Engineer: The target is a Roadblock/LAMTOR2 domain-containing protein from Betaproteobacteria: MTASRIAHSLQEMLDSTPGVTGCALVDGSSGLVWHRCGQETDNGEPLWEAAVDYWRLHGRLQHHFSSLGDLGAAVMYHRDGILAILPCLREPDLLVVCRADHQAVDWRLWQRRIAALAQDVRSML

The starting binder is an antibody Fv: VH: EVQLVESGGGLVKPGGSLKLSCAASGFTFSKDWMSWVRQSPEKRLEWVAEVSGATGSKYYPDTLTGRFTISRDNAKNTLYLEMTSLRSEDTAMYYCASQFKAIEYWGQGTLVTVSA VL: DIVMTQSPSSLAVSVGEKVTMSCRSSQSLSYPGGIYQLVAWFQQKPGQSPKMLIYWASTRESGVPDRFTGSGSGTDFTLTISSVQAEDLAVYYCKQVYSDPTFGGGTKLEIK

In silico complex, binder last:
């Protein structure tokens, strides 16, 4: 079981999920990108790190939303695309960040695939 | 206590086939990544195959793809390696290994000799 | 494949002496960004199967004596035995787990 298996799993998730055009596994504390695949942004790496700031902002404000429970996913619709951030693991704190077009994406399926990815990461660490 | 016991090795002529088994105990077999590693008579270690516990995904070195097949039977806590089209360079001690997190446990090995 | 090069191929020392052996990889094994160094060290005593000593370059497996120390990062890794004992007679292998696993050629340690 190796780091390359995690990269392969992320690529398979991308390839098998219509509408998702790129994704990354990212450290939720530091913004450090562990793996990335698919279409890069116009400027490359800054998108993935910047996406973590949205997730951290929710953390700082979570007390206002406590009646709703834990945030399960952040899906942000922009004019020309979708940015989605979903938790992968708590320890280490890992997120899956992805870019999607406006095609309907099955976010429940995406979340289940992230759960499988998390098992592989836990098996390495 | 983790225990891995390989069996099924022996003498085989070139072009022949063998199926190795690895009986596992002392851990939750279905969660671990399982692998086969071989050691040549020159003592070189070479990874041969691995399989995920969670997804069942299988991986092989390019040089062995198509000749070797890893499989697992979670109901029997047994790992298998099916080897076909054997060559003299496949002569080695074949070890079964389990991995949970970064920690690995290895069996005692089973000897495969491919000779005319 | 990532090539793992071990040196020396063999050495002989007396009990109580310090031993250092090296393992070099053909590419960086840092994952991600240096948090994890994806190298393991194995000990194979005569007539036995390999046994893991060290993982993540520097973390000792349970039951491994304190005299065994792994260190290094990136492409250069070291196994050190601070005071060799008679039972340390073995071949030592490094293994990378960054990609398809590969092993070094081994360092044979003999006791004078």
């Amino acid at each position: 079981m190796t780091a390359s298996r995690i990269a392969h799993s992320l690529q398979e998730m991308l390839d098998s999920t219509p509408g998702v055009t790129g994704c990354a596994l990212v450290d939720g504390s530091s913004g450090l990108v562990w793996h990335r695949c698919g279409q890069e942004t116009d400027n490359g790496e800054p998108l993935w790190e910047a996406a973590v700031d949205y997730w951290r902002l929710h953390g700082r404000l979570q007390h206002h939303f406590s009646s709703l429970g834990d945030l399960g996913a952040a899906v942000m619709y922009h004019r020309d695309g979708i940015l989605a951030i979903l938790p992968c693991l708590r320890e280490p704190d890992l997120l899956v960040v992805c870019r999607a077009d406006h095609q309907a994406v099955d976010w429940r399926l995406w979340q289940r695939r992230i759960a499988a990815l998390a098992q592989d990461v836990r098996s390495m660490l | 206590e983790v225990q891995l016991v390989e069996s099924g090795g022996g003498l085989v002529k070139p072009g022949g086939s063998l199926k190795l088994s690895c009986a596992a105990s002392g851990f939750t077999f279905s969660k671990d990544w399982m692998s086969w590693v071989r050691q040549s008579p020159e003592k070189r270690l070479e990874w041969v195959a691995e399989v995920s516990g969670a997804t069942g995904s299988k991986y092989y070195p390019d040089t062995l793809t198509g000749r070797f097949t890893i499989s697992r039977d979670n109901a029997k806590n047994t790992l298998y390696l099916e080897m076909t089209s054997l060559r003299s360079e496949d002569t080695a001690m074949y070890y079964c290994a389990s991995q949970f997190k970064a920690i690995e446990y290895w069996g005692q090995g089973t000897l495969v000799t491919v000779s005319a | 494949d990532i090539v793992m090069t071990q040196s020396p191929s063999s050495l002989a020392v007396s009990v109580g002496e310090k031993v250092t052996m090296s393992c070099r990889s053909s590419q960086s094994l840092s994952y991600p960004g240096g948090i994890y160094q994806l190298v393991a060290w194995f000990q194979q005593k005569p007539g036995q199967s390999p046994k893991m000593l060290i993982y993540w370059a520097s973390t000792r497996e349970s039951g491994v004596p304190d005299r065994f120390t792994g260190s290094g990062s990136g492409t250069d890794f070291t196994l050190t035995i601070s005071s060799v004992q008679a039972e340390d007679l073995a071949v030592y292998y490094c293994k990378q787990v960054y990609s398809d696993p590969t092993f070094g050629g081994g360092t044979k340690l003999e006791i004078k």

Where does it sit?

Analyst: It covers the target's N-terminus, M1 to R5, the strand residues W34 and H35, and the C-terminal stretch from Q119 to L125. Binder residues carry H: or L: for the heavy or light chain, numbered sequentially along each, and target residues have no prefix. Every structure and outcome here is a prediction, with no measurement behind it.

Engineer: The starting design is our incumbent. Would swapping it for L:Y31F+L:D100E improve our hit?

Analyst: No, a large predicted setback. In the incumbent, L:Y31 in CDR-L1 lies against A3, W34, H35 and M124 and hydrogen-bonds to H35, while L:D100 in CDR-L3 forms a salt bridge with R5. Phenylalanine lacks the hydroxyl, and glutamate holds its charge farther out. Either could matter, but the variant has no reliable pose to inspect.

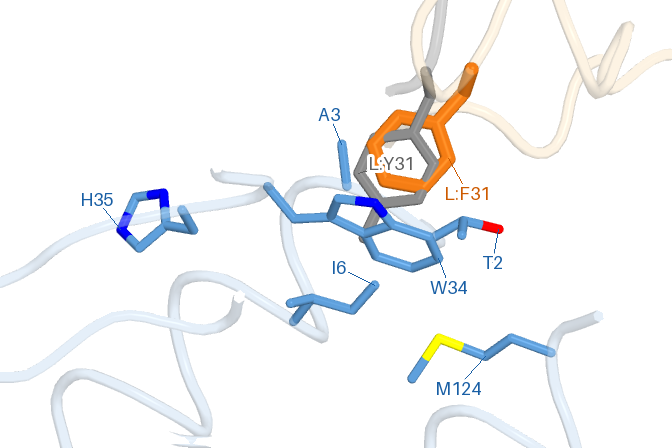
L:Y31F near A3, W34, H35 and M124, with the old side chain gray, the new one orange and target residues blue. Only one of the repeated predictions is pictured each time, with dashes for its possible hydrogen bonds; some don't hold up in repeat predictions, and the text doesn't count them.

Engineer: How does H:Y59W+L:Y31G compare with the incumbent?

Analyst: It falls far short in predicted affinity, and its placement is again uncertain. Glycine removes the L:Y31 side chain altogether, while tryptophan adds bulk in CDR-H2, where H:Y59 rests on R5 and H8. An empty space beside W34 is a plausible cost, though crowding near R5 could contribute.

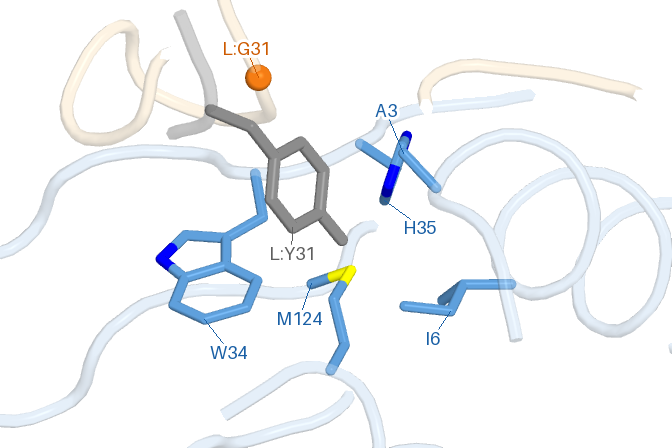
L:Y31G beside A3, W34, H35 and M124.

Engineer: Tell me whether L:Y31P+L:P32H affects binding.

Analyst: It seems to: predicted binding weakens sharply, with no dependable pose. The incumbent's L:P32 sits against target L32 and W34. Moving the proline one place earlier may reshape CDR-L1, besides sacrificing the tyrosine's ring and hydrogen bond.

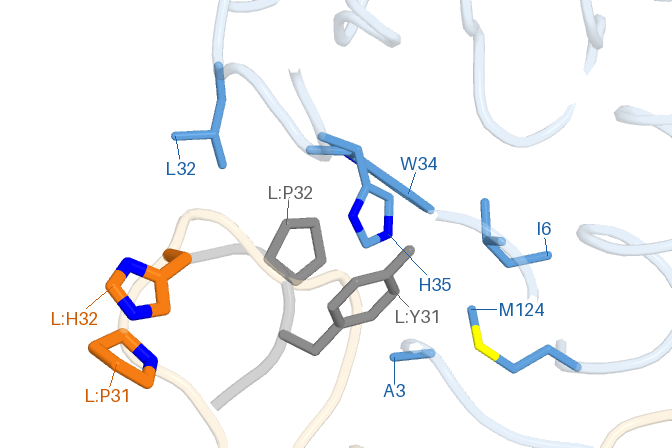
L:Y31P+L:P32H laid onto the earlier design's pose, near L32, W34, H35 and M124.

Engineer: Would H:E50W+H:A102T be an improvement?

Analyst: No, a predicted setback. H:E50 in CDR-H2 pairs with the charge of R5 and hydrogen-bonds to the M1 backbone. Tryptophan trades those for packing on M1 and T2, and H:W33 also loses R5. Position H:102 in CDR-H3 only grazes the target with either side chain, so I suspect the missing acid matters more.

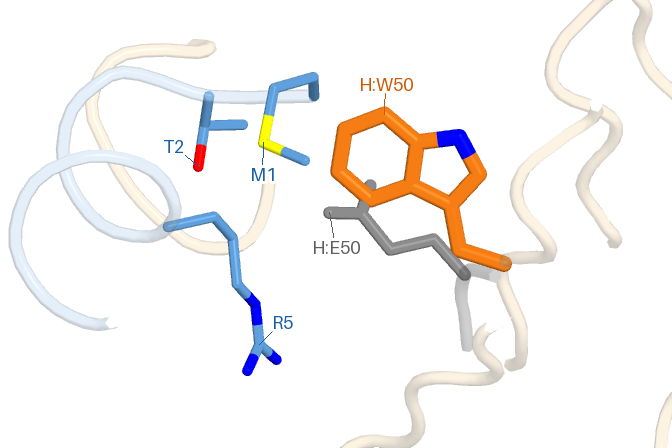
H:E50W with M1, T2 and R5.

Engineer: How does H:S52L+H:Y59A measure up?

Analyst: It is predicted to fall well short, and no convincing pose emerges. Both changes are in CDR-H2. Alanine removes the ring resting on R5 and H8, and leucine puts a larger, greasy group where H:S52 just reaches the acidic D120. Both look unfavorable, and I cannot separate them.

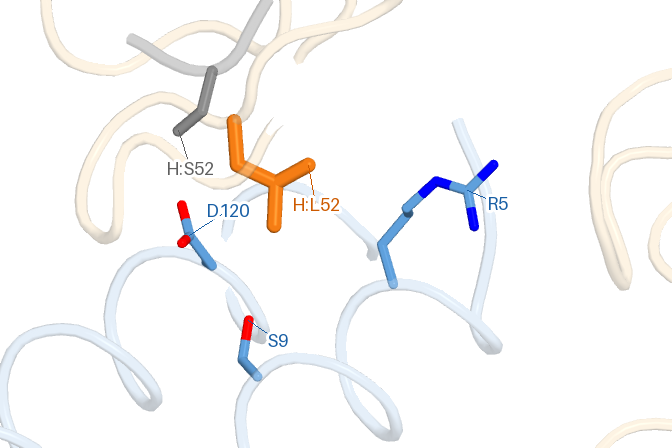
H:S52L near R5, S9 and D120.

Engineer: Does L:Y31I+L:V97T affect binding?

Analyst: It seems to: modelled binding weakens. Isoleucine keeps the packing on W34 and M124 but gives up A3 and H35, including the hydrogen bond. Threonine in CDR-L3 preserves the backbone bond that L:V97 makes with A3. That points toward L:31, where hydrophobic character alone appears insufficient.

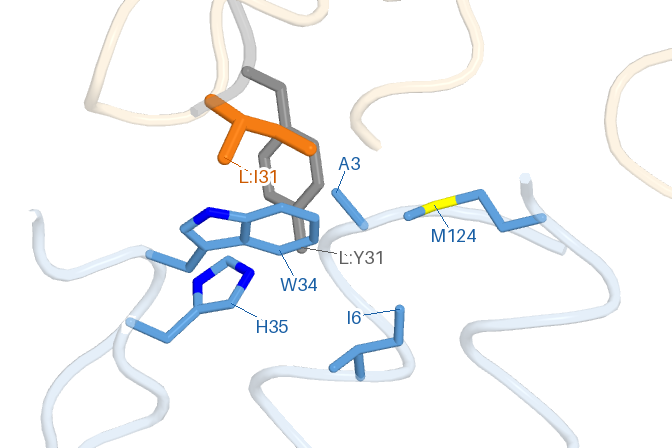
L:Y31I among A3, W34, H35 and M124.

Engineer: Would swapping in L:D100E+L:P101N help?

Analyst: No, it is predicted to be a lateral move. In CDR-L3, glutamate loses the salt bridge with R5, while asparagine exchanges proline's contact with T2 for packing and hydrogen bonding at M1. H:E50 and H:Q99 lose their bonds to M1, and H:W33 picks up S123 and M124. The gains and losses may cancel, and the starting design remains the incumbent.

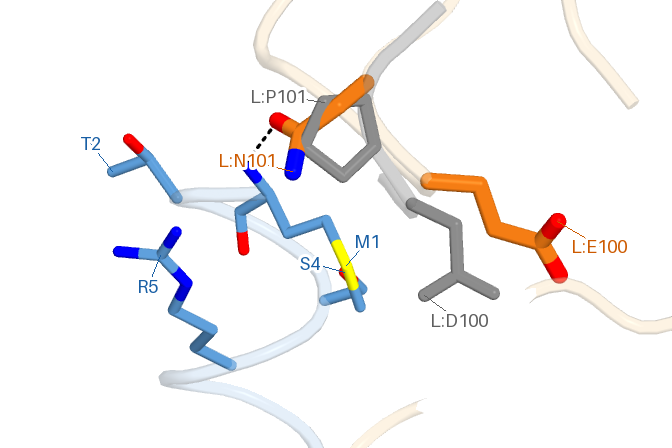
L:D100E+L:P101N alongside M1, T2, S4 and R5.

Engineer: How does H:F100Y+L:V97N compare?

Analyst: It outperforms the incumbent in the predictions, and both changes carry forward. Where L:V97 bonds to the A3 backbone, L:N97 engages M1 and T2, largely through backbone hydrogen bonds, while H:E50 and H:Q99 release theirs to M1. A polar residue may suit the exposed backbone at this chain end. In CDR-H3, H:F100 only brushes S123 and tyrosine adds a light touch on R122, so the contacts do not settle which change helps.

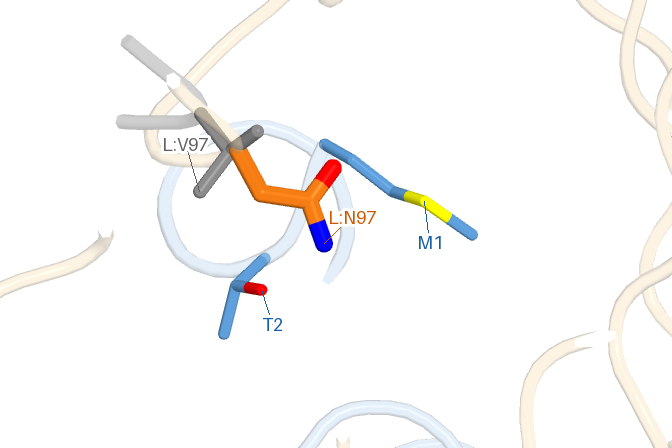
L:V97N next to M1 and T2.

Engineer: Tell me what L:P32G+L:I35K does to binding.

Analyst: Predicted binding improves, making this the incumbent. L:I35 in CDR-L1 has only glancing contact with D27, L32 and W34, whereas lysine forms a salt bridge with D27. Glycine gives up most of proline's packing on L32 and W34, but may let the loop adjust. H:Q99 also regains its bond to M1. The new charge pair is the likeliest explanation, though it is not tested alone.

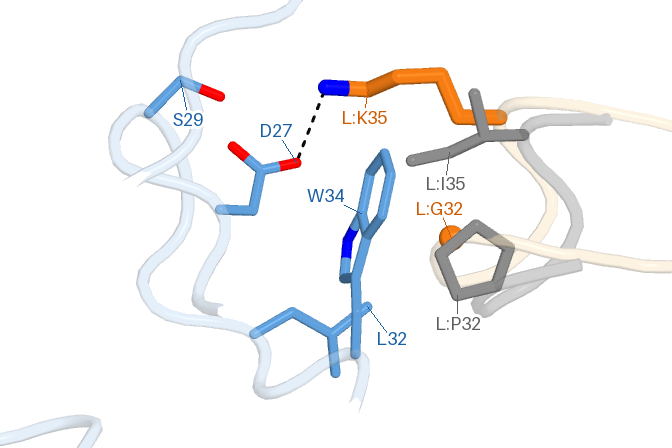
L:P32G+L:I35K near D27, S29, L32 and W34.

Engineer: Would H:E50Y+L:Y31W improve our hit?

Analyst: No, the models show a setback. Tryptophan keeps a hydrogen bond to H35 and extends the packing to I6 and L125. However, H:Y50 offers R5 only a hydrogen bond in place of a salt bridge, and drops the bond to M1. H:S52 also loses the hydrogen bond it makes to D120 in the incumbent. As with H:E50W, removing the acid may be the cost, so tryptophan at L:31 remains an open question.

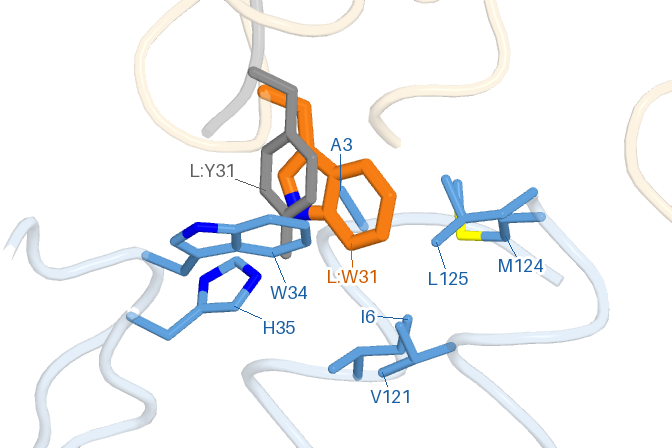
L:Y31W among A3, I6, W34, H35, M124 and L125.

Engineer: Where does H:S30H+L:Y31V stand against the incumbent?

Analyst: Far below it in predicted affinity, without a trustworthy pose. H:S30 in CDR-H1 bonds to Q119 through its backbone, which histidine could in principle still do. Valine can neither fill the tyrosine's space nor hydrogen-bond to H35 with its side chain, making it the stronger suspect.

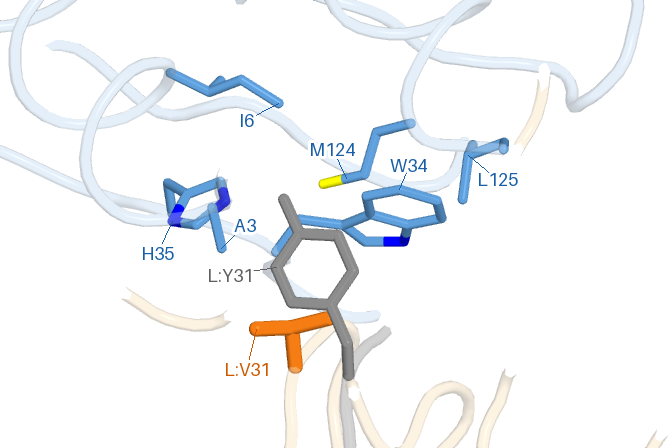
L:Y31V near A3, W34, H35 and M124.

Engineer: Does H:S52A+L:Y98R alter binding?

Analyst: It seems to: computed binding weakens. Alanine lacks the hydroxyl that H:S52 offers D120 and makes no lasting contact. In CDR-L3, arginine keeps L:Y98's packing on A3 and backbone bond with S4, but loses the backbone bond with A3. H:A54 also slips off A116, and L:W56 loses a bond to the M124 backbone. Either change could be loosening the fit.

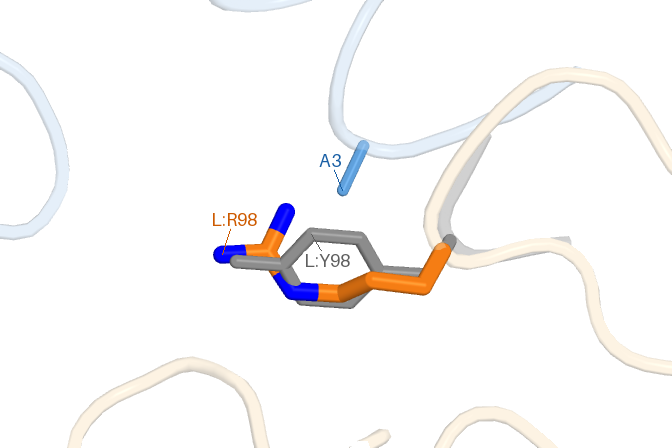
L:Y98R against A3.

Engineer: Would H:S57K+H:K101Q be a better choice?

Analyst: Yes, a predicted improvement, and it becomes the incumbent. H:S57 in CDR-H2 makes no persistent contact, while lysine reaches E12 for a salt bridge. In CDR-H3, H:K101 holds a positive charge near R122. Glutamine removes that charge while keeping the packing on R122 and the backbone bonds with R122 and S123. The framework residue H:W47 also comes against R5. Added attraction and relieved repulsion may both contribute.

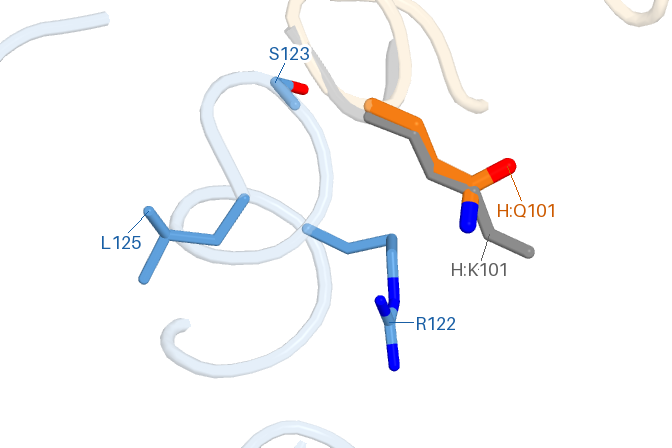
H:K101Q beside R122, S123 and L125.

Engineer: How does H:A54P+H:K57M compare?

Analyst: It falls short in the predictions. Methionine is long like lysine but uncharged, so the E12 salt bridge gives way to a faint contact with H8. Proline at H:54 in CDR-H2 keeps Q119 but shifts from A116 to S123, and H:K31 loses its backbone bond to Q119. The result fits a useful charge at H:57, although proline may also disturb the loop.

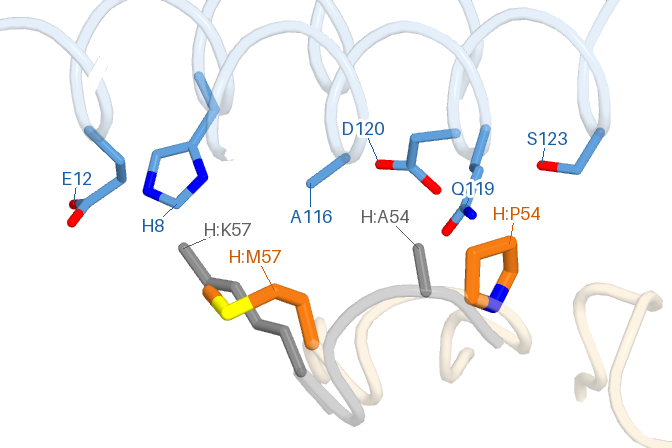
H:A54P+H:K57M with H8, E12, A116, Q119 and S123.

Engineer: Tell me whether H:T55V+H:Y100F affects binding.

Analyst: It seems to: predicted binding weakens greatly. Each change removes a hydroxyl. H:T55 in CDR-H2 lightly touches A116 and D120, and valine loses even that. H:Y100 rests on R122 in the incumbent, while phenylalanine merely skims S123. The contacts of H:K31 with Q119, H:W33 with D120 and H:W47 with R5 also disappear. That suggests a wider shift, since the local losses hardly explain so large a drop.

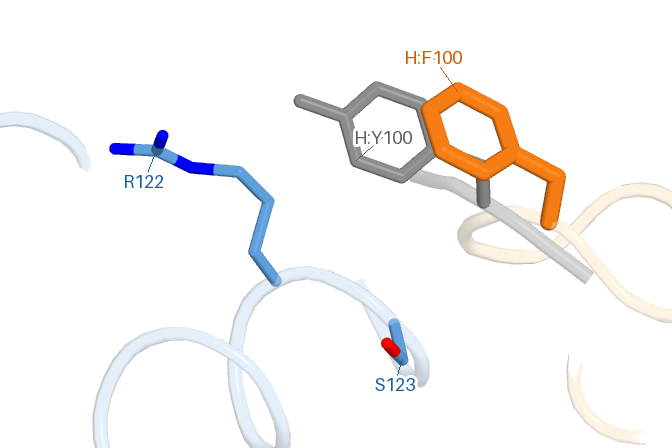
H:Y100F near R122 and S123.

Engineer: Which design is best overall?

Analyst: The one carrying H:S57K+H:F100Y+H:K101Q+L:P32G+L:I35K+L:V97N. It is predicted to bind far better than the start, with a confidently modelled interface. Its sequence is: VH: EVQLVESGGGLVKPGGSLKLSCAASGFTFSKDWMSWVRQSPEKRLEWVAEVSGATGKKYYPDTLTGRFTISRDNAKNTLYLEMTSLRSEDTAMYYCASQYQAIEYWGQGTLVTVSA VL: DIVMTQSPSSLAVSVGEKVTMSCRSSQSLSYGGGKYQLVAWFQQKPGQSPKMLIYWASTRESGVPDRFTGSGSGTDFTLTISSVQAEDLAVYYCKQNYSDPTFGGGTKLEIK

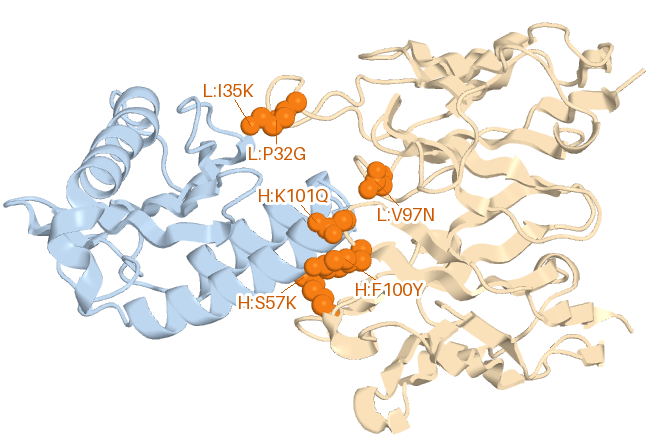
The whole final complex, with the target pale blue, the binder pale orange and side chains that differ from the start as orange spheres.

Engineer: What does this target want from a binder?

Analyst: The predictions favor an aromatic residue that can hydrogen-bond at L:31, against A3, W34, H35 and M124. Tyrosine has the best support, since every variant replacing it fares worse, though always with a second change. They also favor matched charges: an acid at H:50 facing R5, lysines at L:35 and H:57 facing D27 and E12, and neutral glutamine at H:101 beside R122. The salt bridge from L:D100 to R5 looks more negotiable.

Around those, the favored design has aromatic H:W33 and H:Y59 on R5, a small hydroxyl-bearing residue at H:52 for D120, threonine at H:55 and tyrosine at H:100. L:N97 and L:Y98 hydrogen-bond to the backbone of the target's N-terminus, while CDR-H3 does the same near its C-terminus.

The predictions argue against small or aliphatic residues at L:31, aromatics in place of H:E50, positive charge beside R122, and stripping polar groups that face the C-terminal helix. Because the changes come in pairs, each single-position preference remains an inference.